User: What is the target?

Advisor: It is a bacterial protein containing a DUF2283 domain.

User: These are the sequences.

Target: MKIQYDVEVDALYIEFRPLESGTAENKDLSEDVIANYGPDGKLAGLEILNASVVLGEKLHKVIVEVTPVQHTVQTA

Starting antibody Fv: VH: EVQLVESGGGLVKPGGSLRLSCAASGYTVSNYFSHWVRQAPGKGLEWIGYIYAKKGIIHYNEKFKTRFTISVDKAKNSAYLQMNSLRAEDTAVYYCTRSSPFQKYFKYWGQGTLVTVSS VL: DIQMTQSPSSLSASVGDRVTITCRASEDIDDNLAWYQQKPGKVPKLLIYDADKLQTGVPSRFSGTGSGTDYTLTISSLQPEDVATYFCQQYDDPPYTFGQGTKLEIK

In silico complex, binder last:
């Protein structure tokens, strides 16, 4: 997953997967969010507009928290 | 469906003014860069400028900066090109097109509107 | 301003030929380059974006290569319907300049 921020236009791009061929269909999800869909119709990325306002001052920090898988083992 | 429709072209005398319109449908115009591009008969493509209304950013090719103004009307979901002090060399088909902050190429084009500057 | 210089200005080739059109930028444009096709009387159509990515619905005989300042559009086997003028465009830094165009004809 790649994240890019364009300081000149104050927009942030989250790339879930690269678009190798075919331009994405861009759709307005909300006032400040454009979704990029690949030629297969699946989500490829998000363009977050007005990003400093939407995301706040910690725009350049990314925290990934992974919830561990819990398994219950039963013994008869 | 994304559509762009230019209008407002016509015949105008040198020194005159003309306002071109680009009616957008299928998307919110202020979320995208609205560009104007022109093509003189039998000639190549020439980028005029863009407006990104979300942040109030406007950029002009320096060649046109003093005579041309790009604007957006959010309520009409439209972009405009105001052309003043027109000259014979401004005779061209004028296109509008769009890009997004991270998809900067021109996928969607209007049909163009012809401006003829002649005495 | 970034200058975009296309070569050649015009080109004549036979059906089945491999055709190569080049585009040179006056400075590094970091693969921010598109190729457009314009058939007579029609609006421009996007062929290639980001230097080497093929637009949906564009035949696979079209390809883009290059990096930095030098970029190439290739038609691997020319077809009659490929008669058009081809333009490169940079979108690295405004003004987003076009090359002057390459007029392609069939012999």
């Amino acid at each position: 997953m790649k994240i890019q921020y364009d300081v000149e236009v104050d927009a942030l791009y989250i790339e879930f997967r690269p678009l190798e061929s075919g331009t994405a269909e861009n759709k307005d999800l909300s006032e400040d969010v454009i979704a990029n869909y690949g030629p297969d119709g699946k989500l490829a990325g998000l363009e977050i507009l007005n990003a400093s306002v939407v995301l706040g001052e910690k725009l350049h920090k990314v925290i990934v928290e992974v919830t561990p898988v819990q398994h219950t083992v039963q013994t008869a | 469906e994304v559509q762009l429709v230019e209008s407002g072209g016509g015949l105008v005398k040198p020194g005159g003014s003309l306002r071109l319109s680009c009616a957008a449908s299928g998307y919110t115009v202020s979320n995208y860069f609205s560009h104007w591009v022109r093509q003189a008969p039998g000639k190549g493509l020439e980028w005029i400028g863009y407006i990104y209304a979300k942040k109030g950013i406007i950029h002009y090719n320096e060649k046109f900066k003093t005579r041309f103004t790009i604007s957006v009307d959010k309520a009409k979901n439209s972009a405009y090109l105001q052309m003043n002090s027109l000259r014979a060399e401004d005779t061209a088909v004028y296109y509008c097109t769009r890009s997004s902050p991270f998809q900067k190429y021109f996928k969607y084009w209007g049909q163009g509107t012809l401006v003829t500057v002649s005495s | 301003d970034i200058q975009m210089t296309q070569s050649p200005s015009s080109l004549s080739a036979s059906v089945g030929d491999r055709v190569t059109i080049t585009c040179r930028a006056s400075e590094d444009i970091d693969d921010n380059l598109a190729w457009y096709q314009q058939k007579p009387g029609k609006v421009p159509k996007l062929l290639i974006y980001d230097a080497d990515k093929l637009q949906t619905g564009v035949p696979s005989r079209f390809s883009g290569t290059g990096s930095g300042t030098d970029y190439t559009l290739t038609i691997s086997s020319l077809q009659p319907e490929d008669v058009a003028t081809y333009f490169c465009q940079q979108y690295d830094d405004p003004p987003y300049t076009f090359g002057q165009g390459t007029k392609l004809e069939i012999k």

Where is the site?

Advisor: It spans strands and loops, with nonpolar target residues such as Val9, Ala11, Ile34 and Leu49 among acidic ones such as Asp10, Glu25, Asp28, Asp32 and Glu47. Numbering is sequential along each chain, not by an antibody scheme. All structures and binding outcomes here are predictions, with no measurements behind them.

User: If we make heavy-chain Pro101Asp + Phe102Arg, do we lose affinity?

Advisor: Yes, predicted affinity falls sharply. In the baseline's CDR-H3, Pro101 rests on target Ala11 and Leu49, while Phe102 lies against Gln4, Asp6, Ala11, Leu12, Tyr13 and Glu47. The mutant cannot be placed reliably. Charges probably suit this close-packed patch poorly, though neither substitution can be blamed alone.

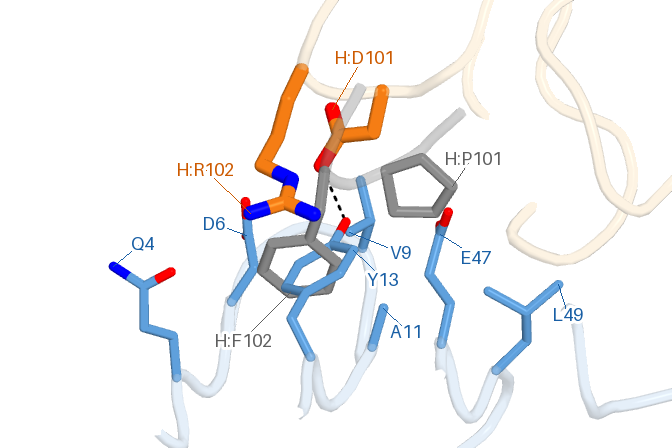
Heavy-chain Pro101Asp + Phe102Arg near target Ala11, Tyr13, Glu47 and Leu49, with old side chains gray, new ones orange and target residues blue. These views use one predicted model apiece and draw its polar contacts as dashes; the description keeps to bonds found in a majority of the models.

User: Estimate whether heavy-chain Tyr108Arg improves, impairs, or maintains binding.

Advisor: It likely maintains binding. This CDR-H3 position trades a hydrogen bond to target Glu25 for a salt bridge with it, apparently an even exchange. The baseline stays.

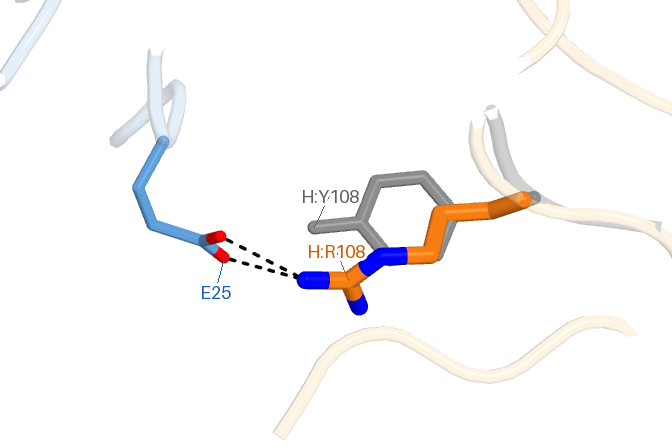
Heavy-chain Tyr108Arg beside target Glu25.

User: Say what heavy-chain Lys55Arg does to the interaction with the target.

Advisor: It is predicted to loosen it. In CDR-H2, lysine forms a salt bridge with target Asp10 and a hydrogen bond to Asn50. Arginine keeps the charge but only leans on Val9 and Asp10. Heavy-chain Thr28 also loses a hydrogen bond to target Asp28.

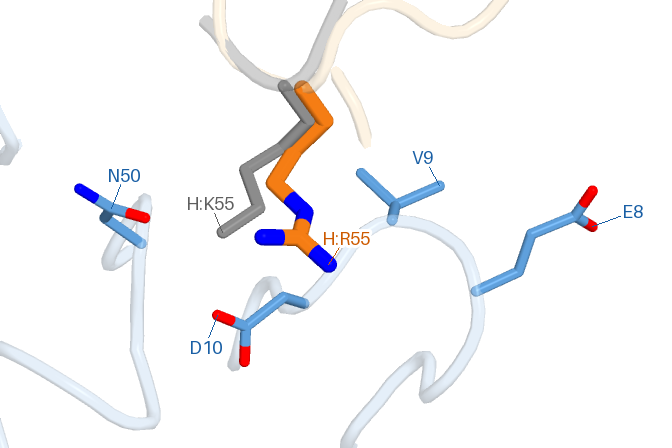
Heavy-chain Lys55Arg near target Val9, Asp10 and Asn50.

User: Is heavy-chain Thr28Gly + Tyr32Ile tolerated without loss of affinity?

Advisor: No, the prediction is a loss. Both original CDR-H1 residues hydrogen-bond to target Asp28, and neither new side chain can. Glycine just grazes target Glu31, and isoleucine meets Leu49 instead of Asn26 and Ile34. The antibody shifts, and heavy-chain Lys54 loses its salt bridge to target Asp32.

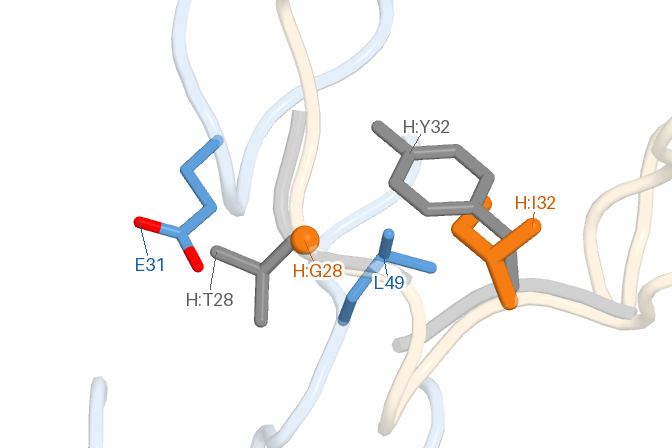
Heavy-chain Thr28Gly + Tyr32Ile near target Glu31 and Leu49, with the old binder laid onto the new pose.

User: If we make light-chain Gln55Asn, do we lose affinity?

Advisor: No, predicted affinity is kept. The shorter CDR-L2 amide still hydrogen-bonds to target Thr23. Its bond to that residue's backbone goes, but light-chain Thr56 picks one up, which may compensate. The baseline keeps glutamine.

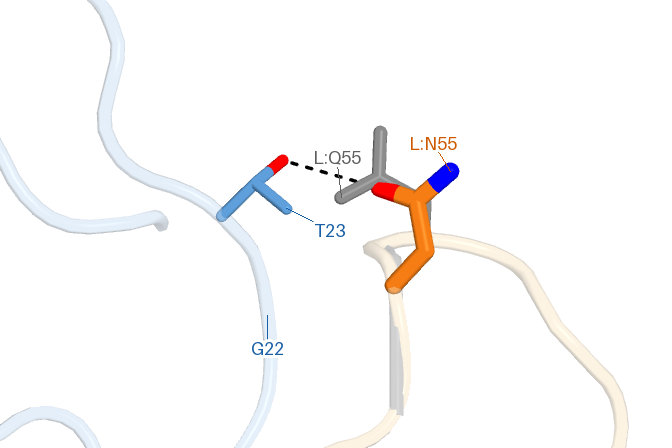
Light-chain Gln55Asn beside target Gly22 and Thr23.

User: Estimate whether heavy-chain Pro101Met improves, impairs, or maintains binding.

Advisor: It likely impairs binding. Methionine keeps target Ala11 but leaves Leu49 for Asp6 and Val9. Next door, heavy-chain Phe102 loses target Gln4, Asp6 and its backbone hydrogen bond to Glu47. Proline's compact, rigid ring may help seat this loop.

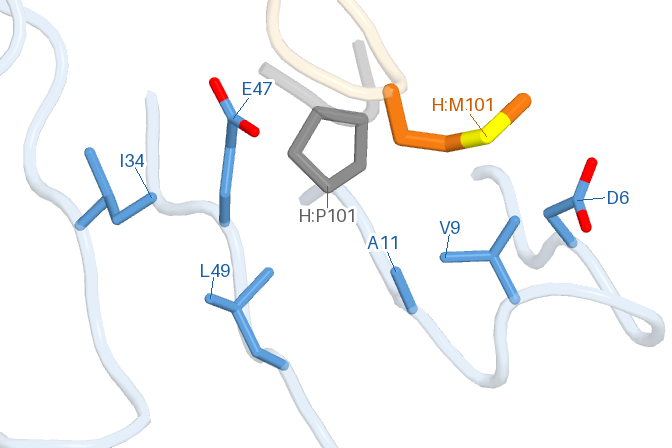
Heavy-chain Pro101Met near target Asp6, Val9, Ala11 and Leu49.

User: What does heavy-chain Tyr52His do to the interaction?

Advisor: Nothing notable; the modelled interaction holds. Histidine, another flat ring, keeps this CDR-H2 position against target Val9. The pose moves, and heavy-chain Thr28 switches its hydrogen bonding from target Asp28 to Glu31. The baseline stays.

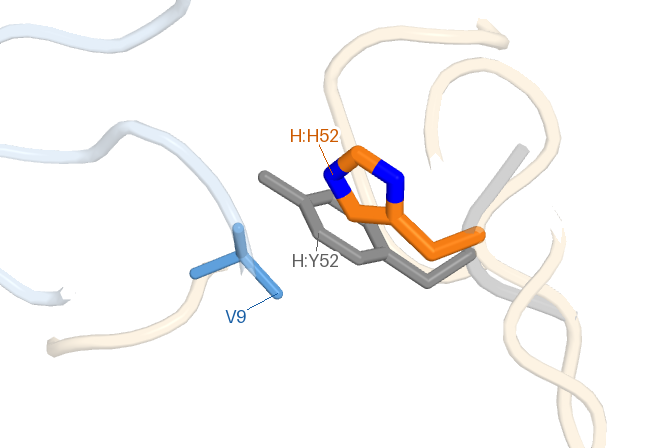
Heavy-chain Tyr52His beside target Val9, with the old binder laid onto the new pose.

User: Is heavy-chain Lys54Glu tolerated without loss of affinity?

Advisor: No, affinity is expected to drop. This CDR-H2 lysine pairs with target Asp32, hydrogen-bonds to the Glu31 backbone and touches Leu49. Glutamate contacts only Asn50, in a shifted pose. The acidic loop probably repels the reversed charge.

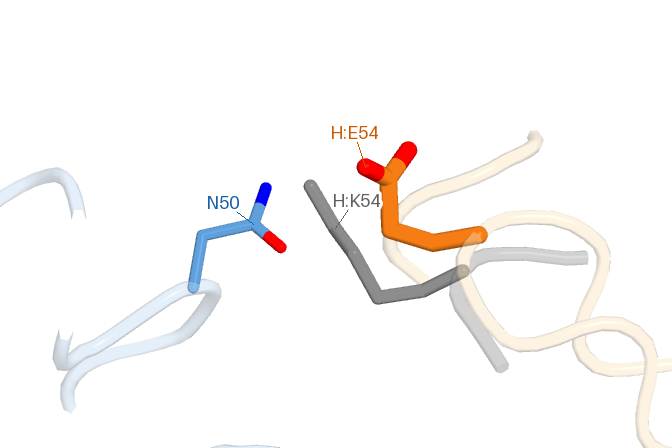
Heavy-chain Lys54Glu near target Asn50, with the old binder laid onto the new pose.

User: If we make heavy-chain Tyr52Phe, do we lose affinity?

Advisor: No, computed affinity is about the same. The ring still covers target Val9 and also reaches Leu49, so the hydroxyl seems dispensable. With no clear gain, tyrosine stays.

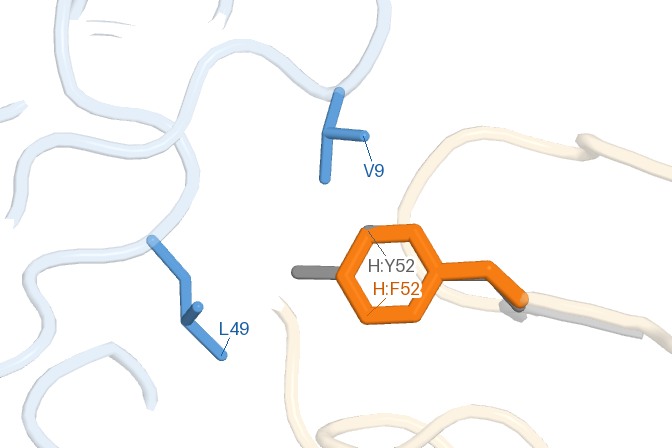
Heavy-chain Tyr52Phe beside target Val9 and Leu49.

User: Estimate how heavy-chain Tyr52Arg affects binding.

Advisor: It likely impairs binding. Arginine touches target Leu49 but gives up Val9, which all three rings retain. Heavy-chain Lys54 gains a salt bridge to target Glu31, apparently too little to make up for that.

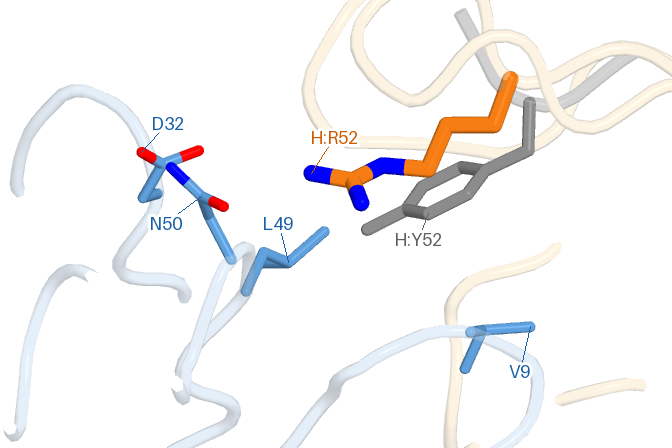
Heavy-chain Tyr52Arg near target Val9, Asp32 and Leu49.

User: Say what heavy-chain Tyr52Phe + light-chain Asp93Ser does to the interaction.

Advisor: Little changes in the predicted binding. Phenylalanine again sits on target Val9, and light-chain position 93, in CDR-L3, has no lasting target contact as either residue. Neither substitution is carried forward.

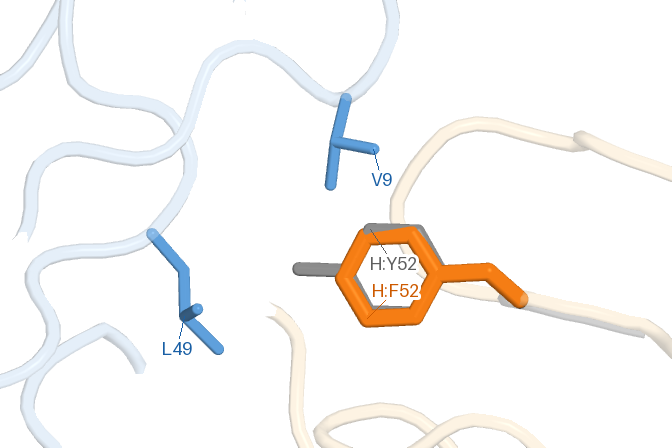
Heavy-chain Tyr52Phe near target Val9 and Leu49.

User: Is heavy-chain Tyr52Val + Pro101Ile tolerated without loss of affinity?

Advisor: No, the predicted loss is large. Valine hardly reaches target Val9. Isoleucine keeps Ala11 and Leu49, adding Val9 and a backbone hydrogen bond to Glu47. Contacts alone don't explain so large a drop; losing the aromatic ring, proline's rigidity or both may matter.

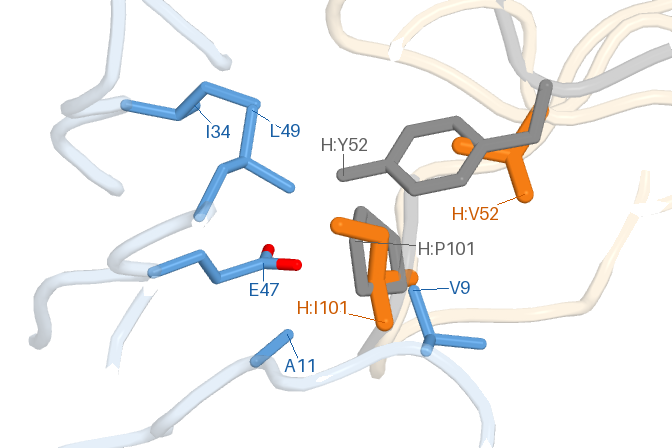
Heavy-chain Tyr52Val + Pro101Ile near target Val9, Ala11, Glu47 and Leu49.

User: If we make heavy-chain Tyr32Leu + Lys104Ile, do we lose affinity?

Advisor: Yes, predicted affinity falls steeply. Leucine gives up tyrosine's contacts with target Asn26, Asp28 and Ile34, only brushing Leu49, and the pose shifts. In CDR-H3, lysine merely grazes target Asp6 and isoleucine makes no stable contact. That points toward the tyrosine, though neither substitution is tested alone.

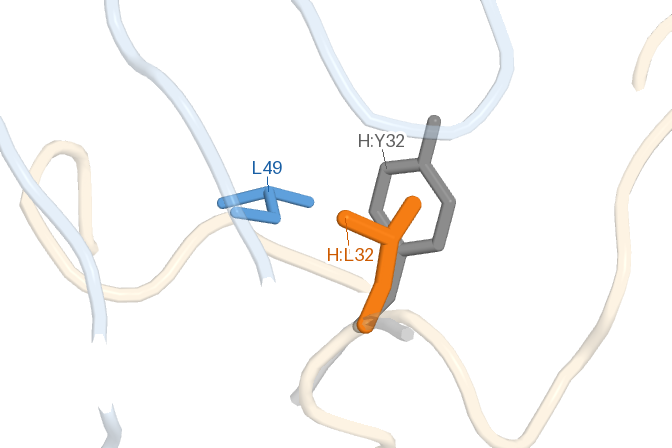
Heavy-chain Tyr32Leu near target Leu49, with the old binder laid onto the new pose.

User: Estimate whether heavy-chain Asn31Val improves, impairs, or maintains binding.

Advisor: It likely improves binding. Asparagine in CDR-H1 touches only target Leu49, whereas valine nestles against Asp28, Glu31, Ile34 and Leu49. A branched nonpolar side chain plausibly fits better beside Ile34 and Leu49. Heavy-chain Tyr32 also trades its contact with target Asn26 for a hydrogen bond to the Asp28 backbone. This mutant becomes the baseline.

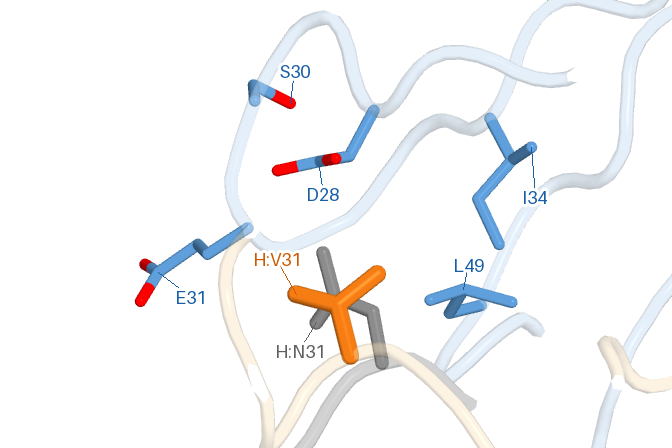
Heavy-chain Asn31Val among target Asp28, Glu31, Ile34 and Leu49.

User: Say what heavy-chain Gln103Tyr does to the interaction.

Advisor: It is predicted to tighten it. Glutamine in CDR-H3 engages only target Asn36, with a hydrogen bond. Tyrosine hydrogen-bonds to Tyr13 instead and spreads over Tyr13, Ala24, Asn36 and Glu47, probably burying more surface. It joins Val31 in the baseline.

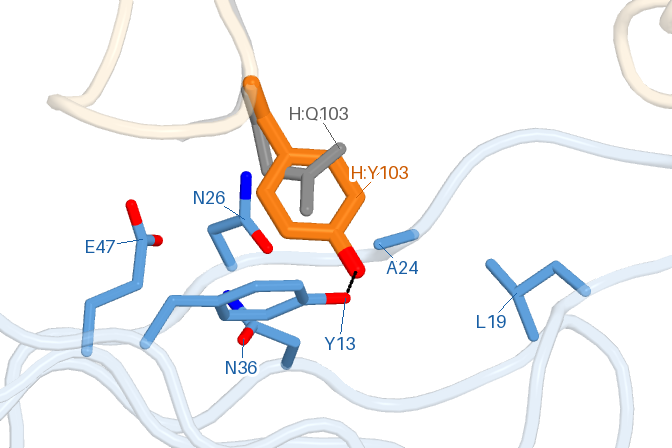
Heavy-chain Gln103Tyr among target Tyr13, Ala24, Asn36 and Glu47.

User: Is heavy-chain Lys55Arg + Tyr108Arg tolerated without loss of affinity?

Advisor: Yes, and predicted affinity even improves. Arg55 again exchanges lysine's bonds to target Asp10 and Asn50 for packing on Val9 and Asp10, while Arg108 forms a salt bridge with Glu25. Light-chain Tyr49 gains a hydrogen bond to the target Thr23 backbone. Singly, on the starting antibody, the first is unfavorable and the second neutral, so the pairing or the new background may matter; the contacts don't settle it. Both enter the baseline.

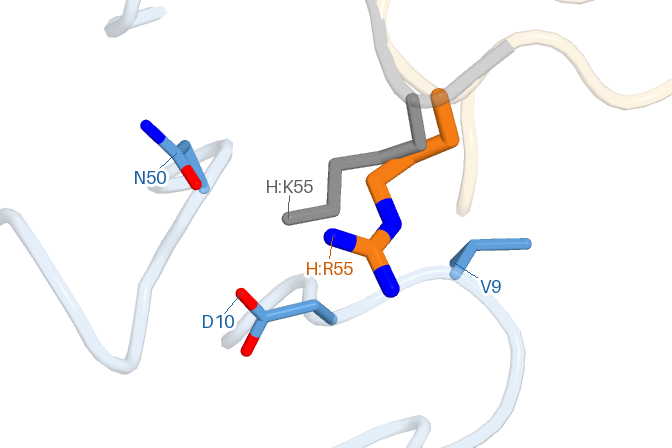
Heavy-chain Lys55Arg near target Val9, Asp10 and Asn50.

User: If we make heavy-chain Pro101Ser, do we lose affinity?

Advisor: Yes, computed affinity falls a long way. Serine gains a backbone hydrogen bond to target Glu47 but loses the packing on Ala11 and Leu49. Heavy-chain Val31 also parts from target Ile34. Since nonpolar methionine does poorly too, proline's shape probably matters alongside its hydrophobicity.

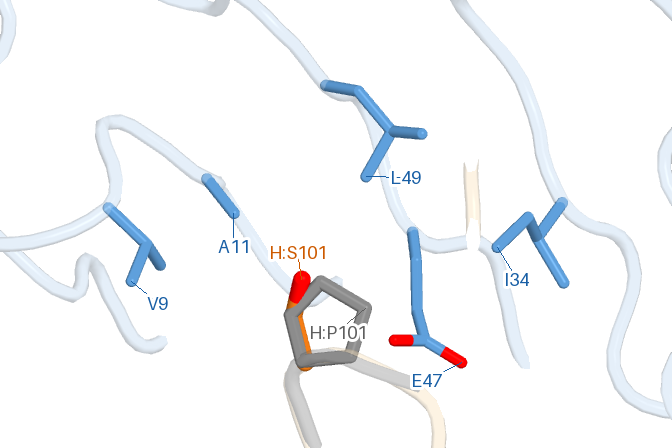
Heavy-chain Pro101Ser near target Ala11, Glu47 and Leu49.

User: Estimate how heavy-chain Tyr52Ala + Tyr103Phe affects binding.

Advisor: It likely impairs binding. Alanine scarcely meets target Val9. Phenylalanine keeps most of the packing at heavy-chain position 103 but loses target Asn26 and, lacking a hydroxyl, the hydrogen bond to Tyr13. Either substitution could be responsible, and the baseline stays.

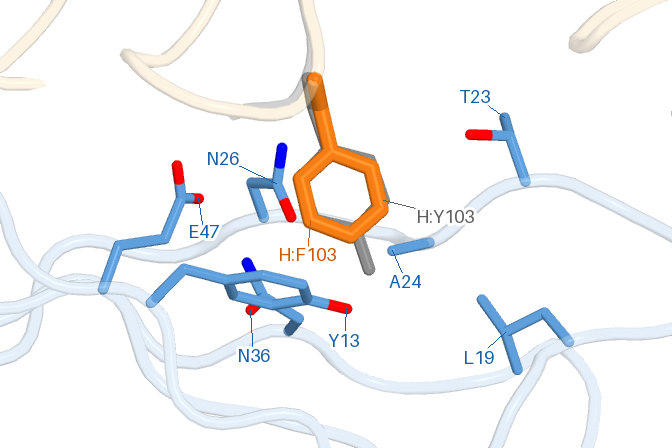
Heavy-chain Tyr103Phe near target Tyr13, Ala24, Asn26 and Asn36.

User: Which design comes out best?

Advisor: The one with heavy-chain Asn31Val + Lys55Arg + Gln103Tyr + Tyr108Arg. It is predicted to bind far better than the start, with a confidently modelled interface.

Its sequence: VH: EVQLVESGGGLVKPGGSLRLSCAASGYTVSVYFSHWVRQAPGKGLEWIGYIYAKRGIIHYNEKFKTRFTISVDKAKNSAYLQMNSLRAEDTAVYYCTRSSPFYKYFKRWGQGTLVTVSS VL: DIQMTQSPSSLSASVGDRVTITCRASEDIDDNLAWYQQKPGKVPKLLIYDADKLQTGVPSRFSGTGSGTDYTLTISSLQPEDVATYFCQQYDDPPYTFGQGTKLEIK

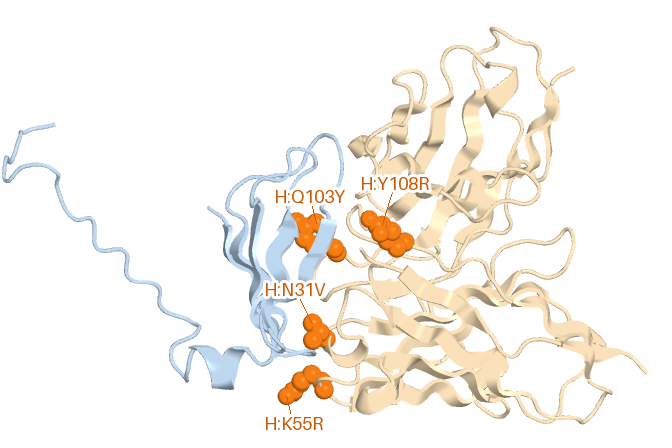
The final complex, with the target pale blue, the binder pale orange and the side chains that differ from the start as orange spheres.

User: What does this target want from a binder?

Advisor: The predictions favor a close-packed core. On the heavy chain, that means Pro101 on target Ala11 and Leu49, Phe102 across the neighboring strands, Tyr103 against target Tyr13, and Val31 beside target Ile34 and Leu49. Heavy-chain position 52 suits a ring on target Val9, whether tyrosine, phenylalanine or histidine.

Around that core they favor hydrogen-bond donors and positive charges facing the target's acids: heavy-chain Thr28 and Tyr32 at target Asp28, Lys54 at Asp32, and Lys107 and Arg108 at Glu25. Heavy-chain Arg55 is favored only together with Arg108 in the later background. Light-chain Tyr49 and an amide at light-chain position 55 hold the target loop around Thr23.

On the heavy chain, they argue against replacing Pro101, reversing the charge at 54 or putting arginine at 52. Less certainly, because the evidence comes from paired substitutions, they disfavor a charge at 102, small side chains at 52 and aliphatic ones in place of Tyr32.